The target is a putative transcriptional regulator from Pleionea, possibly one domain of it: MANYPNLGKLEVRVLEYLWANPDGTAKSIHHELNQERGITVNTVQSTLERLYRKKLLSRRKHSHSFVYSALASKEAVLGQFINEMLERFQSNAELNVAAILNAAESIDQKALDILETEIQRRRLEDKS
The starting design is an antibody Fv, a heavy-chain and a light-chain variable domain: VH: QVQLQQSGAELVKPGASVKLSCKASGYDFTDDFMYWVKQRPGQGLEWIGEIDPYDGKTNFNEKFKSKATLTVDKSSSTAYMQLSSLTSEDSAVYYCTRGLRDMYWGQGTLVTVSA VL: DIQMTQSPASLSVSVGETVTITCRASENIFVLVAWYQQKQGKSPQLLVYAADRLGDGVPSRFSGSGSGTQYSLKINSLQSEDFGSYYCQHLSSTTVTFGGGTKLEIK

Modelled complex:
Amino acid sequence: MANYPNLGKLEVRVLEYLWANPDGTAKSIHHELNQERGITVNTVQSTLERLYRKKLLSRRKHSHSFVYSALASKEAVLGQFINEMLERFQSNAELNVAAILNAAESIDQKALDILETEIQRRRLEDKS
Amino acid sequence: QVQLQQSGAELVKPGASVKLSCKASGYDFTDDFMYWVKQRPGQGLEWIGEIDPYDGKTNFNEKFKSKATLTVDKSSSTAYMQLSSLTSEDSAVYYCTRGLRDMYWGQGTLVTVSA
Amino acid sequence: DIQMTQSPASLSVSVGETVTITCRASENIFVLVAWYQQKQGKSPQLLVYAADRLGDGVPSRFSGSGSGTQYSLKINSLQSEDFGSYYCQHLSSTTVTFGGGTKLEIK
Repeated sequence: MANYPNLGKLEVRVLEYLWANPDGTAKSIHHELNQERGITVNTVQSTLERLYRKKLLSRRKHSHSFVYSALASKEAVLGQFINEMLERFQSNAELNVAAILNAAESIDQKALDILETEIQRRRLEDKS
Repeated sequence: QVQLQQSGAELVKPGASVKLSCKASGYDFTDDFMYWVKQRPGQGLEWIGEIDPYDGKTNFNEKFKSKATLTVDKSSSTAYMQLSSLTSEDSAVYYCTRGLRDMYWGQGTLVTVSA
Repeated sequence: DIQMTQSPASLSVSVGETVTITCRASENIFVLVAWYQQKQGKSPQLLVYAADRLGDGVPSRFSGSGSGTQYSLKINSLQSEDFGSYYCQHLSSTTVTFGGGTKLEIK
């Protein structure tokens, strides 16, 4: 728990943007978020700085402002949260896998096909 | 292009203090944290602490909180580490390093504490 | 306190072989894991950051992987310049922790 950053709603939305785009500024991210209620460029800027201090973003100065980029991929971040959940339950691996498959099927009926494809891809990488 | 140039070797007596410097060039000094690392002869790497040159905020390894003081001088793009109350356990090479994705390292400063 | 247990401590291998070095965290950590190479008498050099991203100019024979408590550095088809010491590093918002190191030697 102490090793994972606490992420607020706006922090997650800013990360989602930076996972979908190679980089961003407070202005470009604010433009994409379409000024949702209570969100200003200054609020996005402070959110970016909080994420940077949490070591989730890198930054570089360009002209008069900072440009930010995500350090880790969305897949890696989501995988860490899934691993944390599995660790907390500490049930047998078979039960954990069954629960994951049930959750995936409830989200998308094609989830088992997607999972099978990804499993095959990973097994080929390990063999090489 | 990025360079971290560290100050020269130090030979000091037990109980003294020493101030090491790390001059940055080739990038905007305030873009990244500056980290300090200790390596005793034949040993591994040990984190001392970090400083954000933008606002001077620091975080330390608890082991070094009373040993090390970190500061920056933005005008000269230089980071400093002062080590106090030196003992033989402080004899080591000390590195400065910067960045989260490119982690450039200085060449190291050898500190030898000898009675 | 997060501890990073790196294994093996030393390894003797021949040029052309494939090597895997592992680093186990004492609890789940975020993916901000880096790997460094240090040749004798030199500063460490970054190989991998964020668990699986290669540093600039690092040969593609190096790769990183892992999540949770287990992280690995793989070196395919070792070259003579790859011998030296290797360290994993975990980075959090408040702490930095290094593994104990792995010395890679020519058999």

Residues are numbered sequentially along each chain. No antibody described here has been made or assayed; the structures and the effects on binding are all computed.

The site combines a strongly basic surface with a greasy one. On the target, R53 and K54 lie on a helix, K55 and L56 follow in a loop, and R59, R60 and K61 run along a strand, with F66 on a strand nearby. The N-terminal loop (N3, Y4, P5) and a second helix (A76, V77, Q80) form the other side. In the starting model the heavy chain covers the basic part: D31 reaches R59, R60 and K61, E50 forms a salt bridge with K55, and D52 forms salt bridges with R53 and R59. The light chain covers the rest, with F30 set among Y4, P5, L56, V77 and Q80.

Trial 1 makes three changes, all in first CDR loops: heavy-chain D31E and F33Y, and light-chain N28G. Computed binding goes up, and the changes are carried forward. E31 keeps its hold on R59, R60 and K61, although its backbone no longer hydrogen-bonds to Y52. Y33 stays against target Y52 and K55 and adds a hydrogen bond to R53, which its new hydroxyl probably makes possible. G28 keeps the backbone hydrogen bond to N3 but loses the contact N28 had with E87. The three changes arrive together, so none can be credited alone.

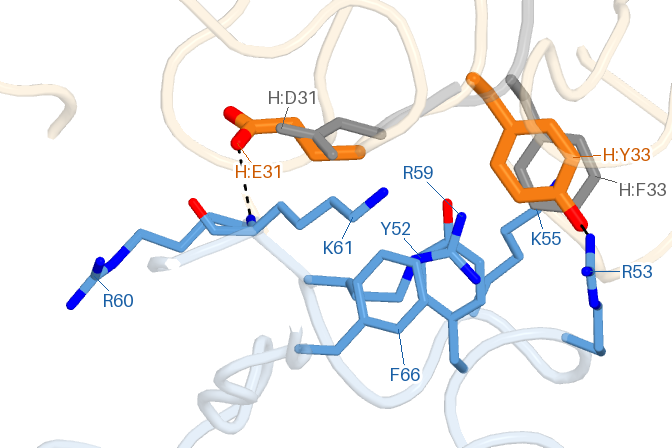
Heavy-chain D31E and F33Y with target residues Y52, R53, K55, R59, R60, K61 and F66; old side chains are gray, new ones orange and target residues blue. The close-ups each come from a single predicted structure, whose polar contacts are dashed; only those that persist from model to model count as bonds in the text.

Trial 2 changes heavy-chain E31D and R101Y with light-chain G28S and R53I. This set is predicted to weaken binding greatly, so the working design stands. The model gives no dependable placement of the variant, and its contacts cannot explain the drop. What was at stake is clearer: E31's contacts with the basic strand, G28's backbone hydrogen bond to N3, and the hydrogen bonds from the light-chain R53 side chain to the backbone of A70 and L71. Isoleucine cannot make those last bonds, which may be part of the cost.

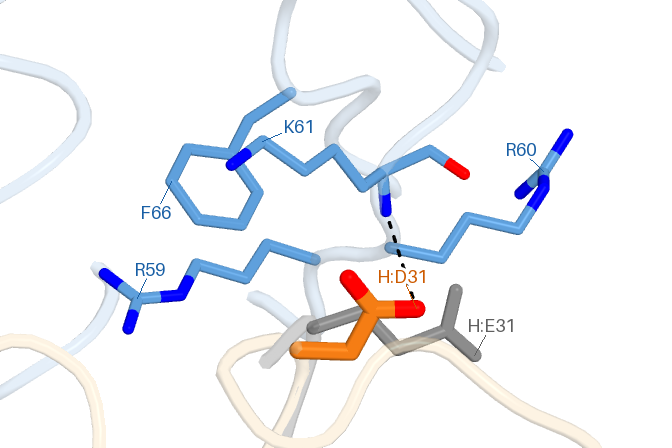
Heavy-chain E31D with target residues R59, R60, K61 and F66.

Trial 3 takes heavy-chain D32H and Y35I together with light-chain G28E and S92L. Predicted affinity decreases sharply, and the working design is kept. Again there is no trustworthy pose to read. In the working design, D32, Y35 and S92 make only light contact, with Y52 and R59, with K55, and with K55 respectively, while G28 holds N3 through its backbone. Those contacts do not account for so large a loss.

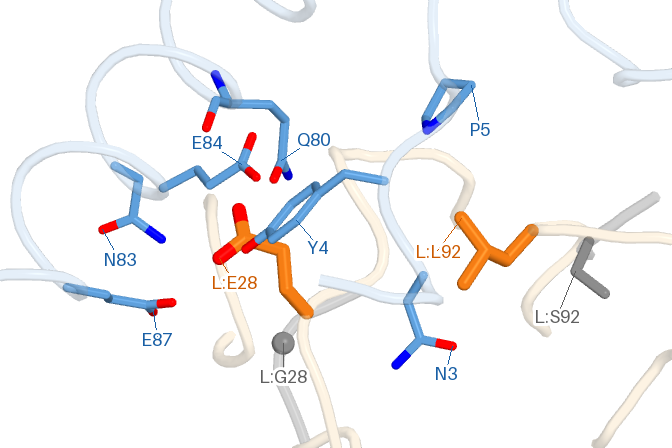
Light-chain G28E and S92L, with the variant laid onto the earlier design's pose, and target residues N3, Y4, P5, Q80, N83, E84 and E87.

Trial 4 changes two neighbors in CDR-H1, heavy-chain E31N and Y33R. The pair is predicted to bind worse and is not kept. N31 still touches R60 and K61 but gives up the backbone hydrogen bond to R59. R33 stays near Y52 and K55 and hydrogen-bonds to the backbone of Y52, yet it sets a positive charge close to K55. Removing a negative charge and adding a positive one probably suits this basic surface poorly, though the two effects cannot be separated.

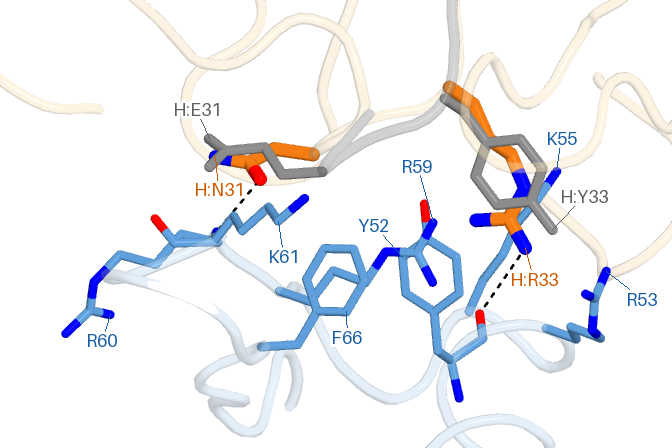
Heavy-chain E31N and Y33R with target residues Y52, R53, K55, R59, R60, K61 and F66.

Trial 5 pairs heavy-chain D28W with E31G. Computed binding goes down, and the working design remains as it was. W28 keeps the contact with K61 and gains one with F66, but heavy-chain Y54 loses its own contact with F66. G31 retains only the backbone hydrogen bond to R59; without a side chain, it has nothing to offer R60 and K61. That loss is a likely contributor.

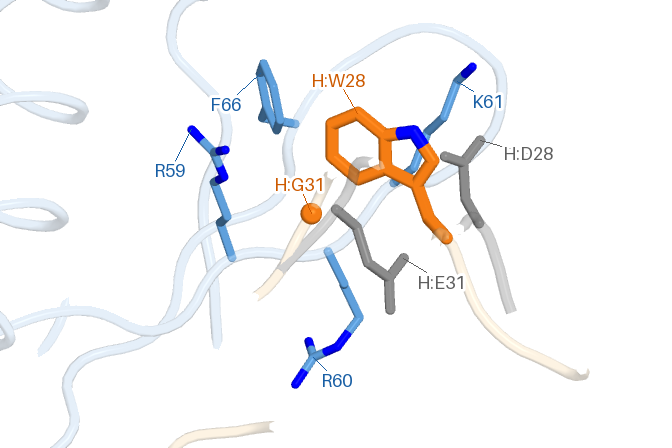
Heavy-chain D28W and E31G with target residues R59, R60, K61 and F66.

Trial 6 changes heavy-chain G56S and R101K, and light-chain D52E and S93A. The set is predicted to strengthen binding and becomes the new working design. Position 56 has no lasting contact with the target before or after. K101 settles against S58 and L71, where R101 made only passing contact. E52 stays loosely near S73, and A93 keeps S93's place beside K54. Heavy-chain D32, itself unchanged, gains a hydrogen bond to Y52. The firmer contact at 101 may help, but no variant isolates it.

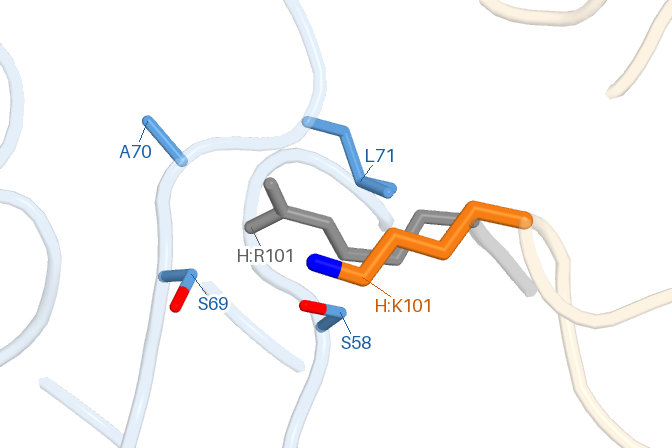
Heavy-chain R101K with target residues S58, S69, A70 and L71.

Trial 7 changes heavy-chain D28T, Y35S and K57R, and light-chain L91Y. Predicted affinity increases, and all four are carried forward. T28 keeps the contact with K61. S35 loses a slight contact with K55. R57 now lies against target R53 despite their like charges. Y91 holds the same spot on K55 as L91 did, and an aromatic ring is probably a better partner for a lysine. The gain comes despite losses: the hydrogen bonds from T30 to K61 and from Y33 to R53, and the salt bridge from D52 to R53.

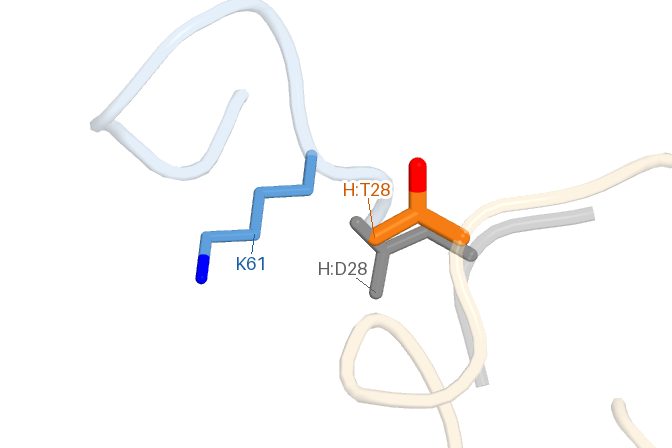
Heavy-chain D28T with target residue K61.

Trial 8 stays in the light chain, with E27Y, I29F, F30M and E52V. This combination is predicted to diminish binding, and the working design is retained. F29 gains contacts with G79, Q80 and N83. M30, however, holds none of the surface that F30 covered (Y4, P5, L56, V77 and Q80), and V52 cannot replace E52's hydrogen bond to S73. Losing F30's broad hydrophobic contact is the likeliest cost, though four changes are mixed here.

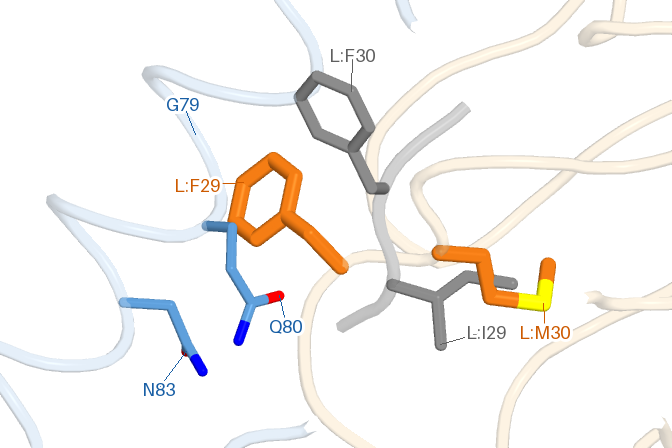
Light-chain I29F and F30M, with the old binder laid onto the new pose, and target residues G79, Q80 and N83.

Trial 9 combines heavy-chain E50R with light-chain Y91H. Computed binding goes down by a large margin, so neither change is kept. Both positions meet K55 in the working design, E50 through a salt bridge and Y91 through its ring. The variant has no reliable pose, but E50R would replace an attractive charge with a repulsive one, a plausible reason for the loss.

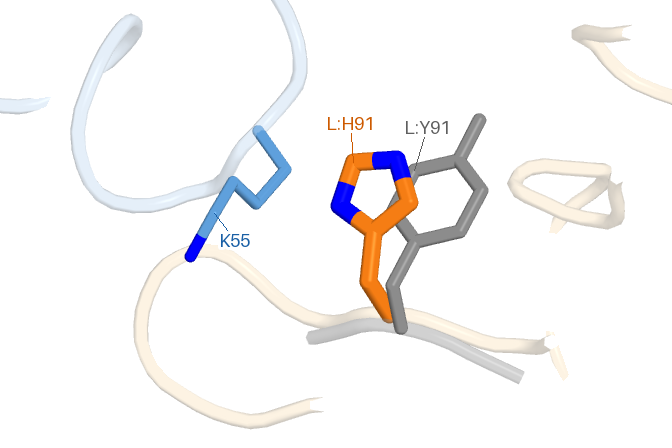
Light-chain Y91H, with the variant laid onto the earlier design's pose, and target residue K55.

Trial 10 changes heavy-chain E31Y, Y54R and R57E, plus light-chain G28T. The result is predicted to bind far worse, and the working design does not move. With no believable pose, the individual effects stay hidden. E31Y removes the negative charge facing R59, R60 and K61, and Y54R puts a positive charge where an aromatic ring met F66. R57E should ease the like-charge clash with R53, yet any such benefit does not rescue the set.

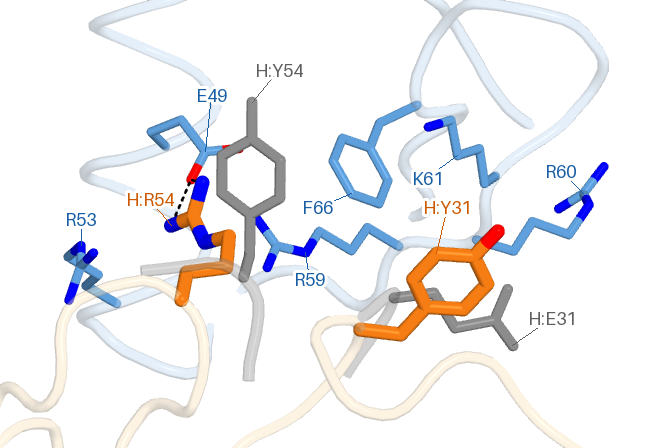
Heavy-chain E31Y and Y54R with target residues E49, R53, R59, R60, K61 and F66.

Trial 11 changes heavy-chain E31D and D32S, and light-chain G28N and I29V. Predicted affinity decreases strongly, and the set is dropped. The placement is too uncertain to interpret. D32S would remove the acid that hydrogen-bonds to Y52, while E31D keeps the charge on a shorter side chain. The contacts do not show which change matters.

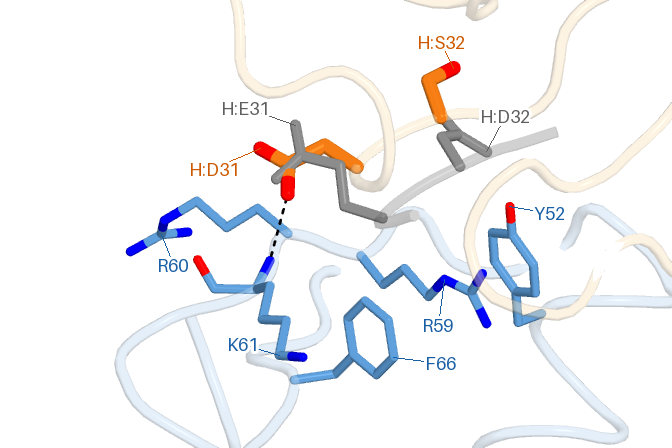
Heavy-chain E31D and D32S with target residues Y52, R59, R60, K61 and F66.

Trial 12 changes heavy-chain M103Q and light-chain I29V. The pair is predicted to boost binding and is adopted. Position 103 has no lasting contact with the target in either form. V29 touches only Y4, lightly, where I29 also brushed N3 and Q80, while neighboring light-chain V31 gains contact with A72. These small shifts do not really explain the gain. They do suggest that I29V was not what sank the previous set, which was built on the same working design.

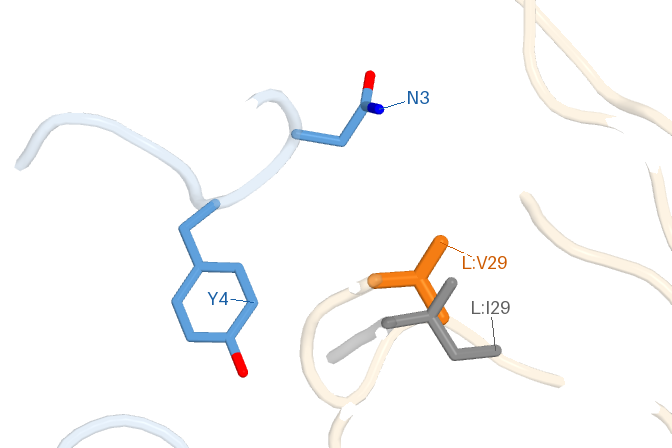
Light-chain I29V with target residues N3 and Y4.

Trial 13 changes heavy-chain E31D and Y33F, and light-chain E52D and Y91L. Binding is predicted to weaken greatly, and the working design is unchanged. This time the pose can be read. D31 keeps its backbone hydrogen bond to R59 but leaves R60 and K61 for F66, probably because it is shorter than glutamate. F33 loses its backbone hydrogen bond to Y52, and D52 in the light chain loses the one to S73. L91 still touches K55. Heavy-chain D52 trades its salt bridge with R59 for one with R53, and L100 gains contact with K55 and L71, so the losses are not uniform.

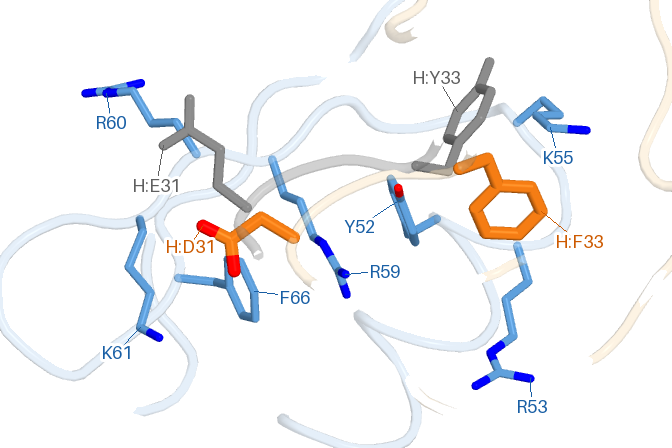
Heavy-chain E31D and Y33F with target residues Y52, R53, K55, R59, R60, K61 and F66.

Trial 14 changes heavy-chain Y33F and light-chain E27D, R53K and S92N. Computed binding holds about level, and the working design is kept. F33 retains its backbone hydrogen bond to Y52 and its contact with K55. D27 exchanges a hydrogen bond to N3 for contact with A2, K53 loses the hydrogen bond to the backbone of L71, and N92 preserves the backbone hydrogen bond to K55. Much of the interface survives, which fits the flat result.

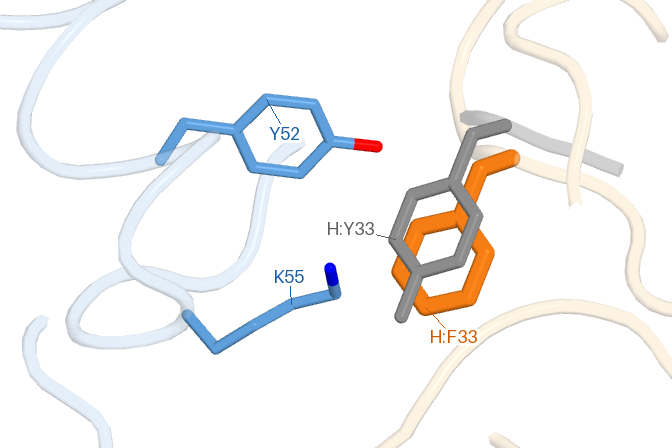
Heavy-chain Y33F with target residues Y52 and K55.

Trial 15 pairs heavy-chain Y54V with light-chain L32D. Predicted affinity is essentially unchanged, and neither change is adopted. V54 still covers F66, presumably because it too is hydrophobic. D32 in the light chain stays only lightly in touch with K55, and heavy-chain T28 loses its contact with K61.

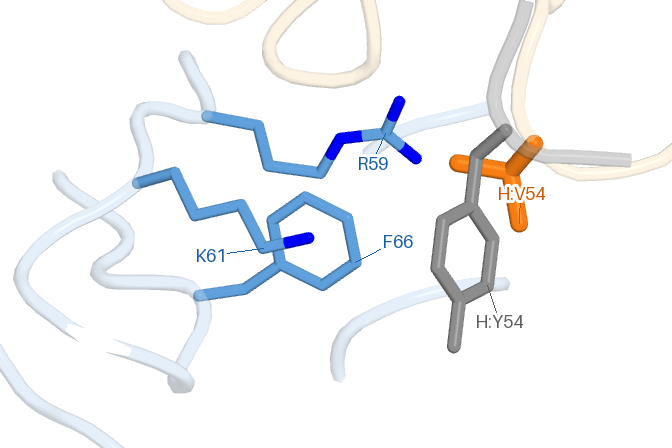
Heavy-chain Y54V with target residues R59, K61 and F66.

Trial 16 changes heavy-chain Y33W and light-chain F30S, R53K and S92R. The set is predicted to bind worse and is set aside. W33 adds a side-chain hydrogen bond to Y52 but leaves K55. S30 keeps only Y4 of the wide surface F30 covered, and R92 loses S92's backbone hydrogen bond to K55. K53 touches A72 but no longer hydrogen-bonds to L71. A small polar serine in place of phenylalanine is the likeliest weakness, though it is not isolated.

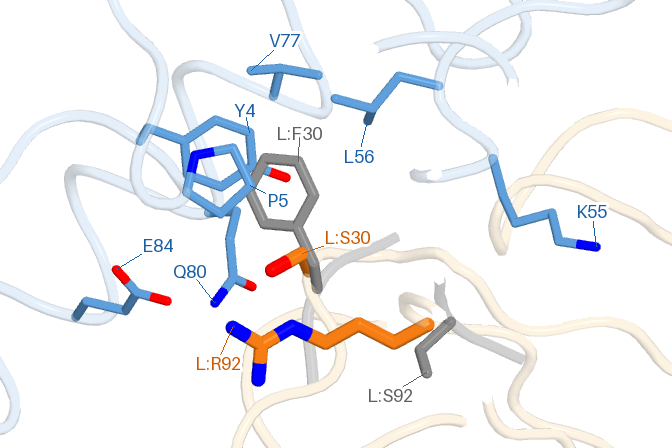
Light-chain F30S and S92R with target residues Y4, P5, K55, L56, V77, Q80 and E84.

The best design overall is the one that took up heavy-chain M103Q and light-chain I29V. It is predicted to bind far better than the start, with moderate confidence in its modelled interface: VH: QVQLQQSGAELVKPGASVKLSCKASGYTFTEDYMSWVKQRPGQGLEWIGEIDPYDSRTNFNEKFKSKATLTVDKSSSTAYMQLSSLTSEDSAVYYCTRGLKDQYWGQGTLVTVSA VL: DIQMTQSPASLSVSVGETVTITCRASEGVFVLVAWYQQKQGKSPQLLVYAAERLGDGVPSRFSGSGSGTQYSLKINSLQSEDFGSYYCQHYSATTVTFGGGTKLEIK

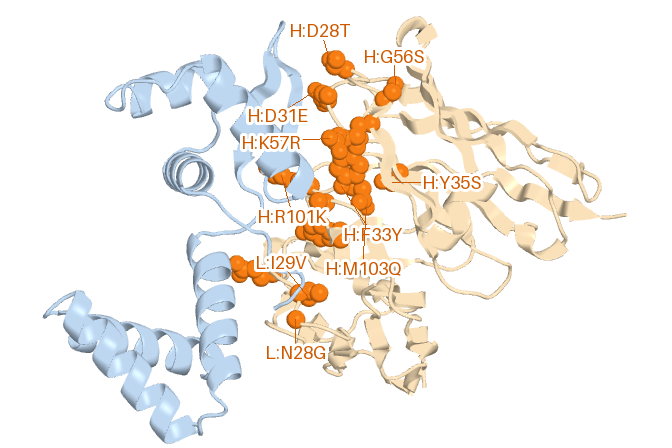
The whole final complex, with the target pale blue, the binder pale orange, and the side chains that differ from the start shown as orange spheres.

The predictions favor a binder that meets this target's basic surface with acids and its greasy surface with a large hydrophobic side chain. At heavy-chain 31, glutamate is the best supported choice: asparagine, glycine, tyrosine and a return to aspartate all appear in sets that fare worse, though never alone. Heavy-chain E50 should stay acidic to pair with K55, and heavy-chain D52 supplies a salt bridge to R59. Heavy-chain 33 suits an aromatic residue that keeps touching K55; tyrosine and phenylalanine both look workable, while arginine and tryptophan come with losses. Heavy-chain 54 needs a hydrophobic side chain for F66, and valine seems to serve about as well as tyrosine.

In the light chain, F30 is the hydrophobic anchor, and both sets that replace it lose most or all of its contacts. G28 is worth keeping, since serine, glutamate, threonine and asparagine all appear only in far weaker sets once glycine is in place, though the contacts do not say why. Tyrosine is the favored partner for K55 at position 91, and position 92 is best kept small enough to preserve its backbone hydrogen bond to K55. Above all, avoid adding positive charge near K55 or removing negative charge opposite R59, R60 and K61. Because every trial mixes changes, these remain leanings, and single changes at heavy-chain 31 and light-chain 28 and 30 would test them most directly.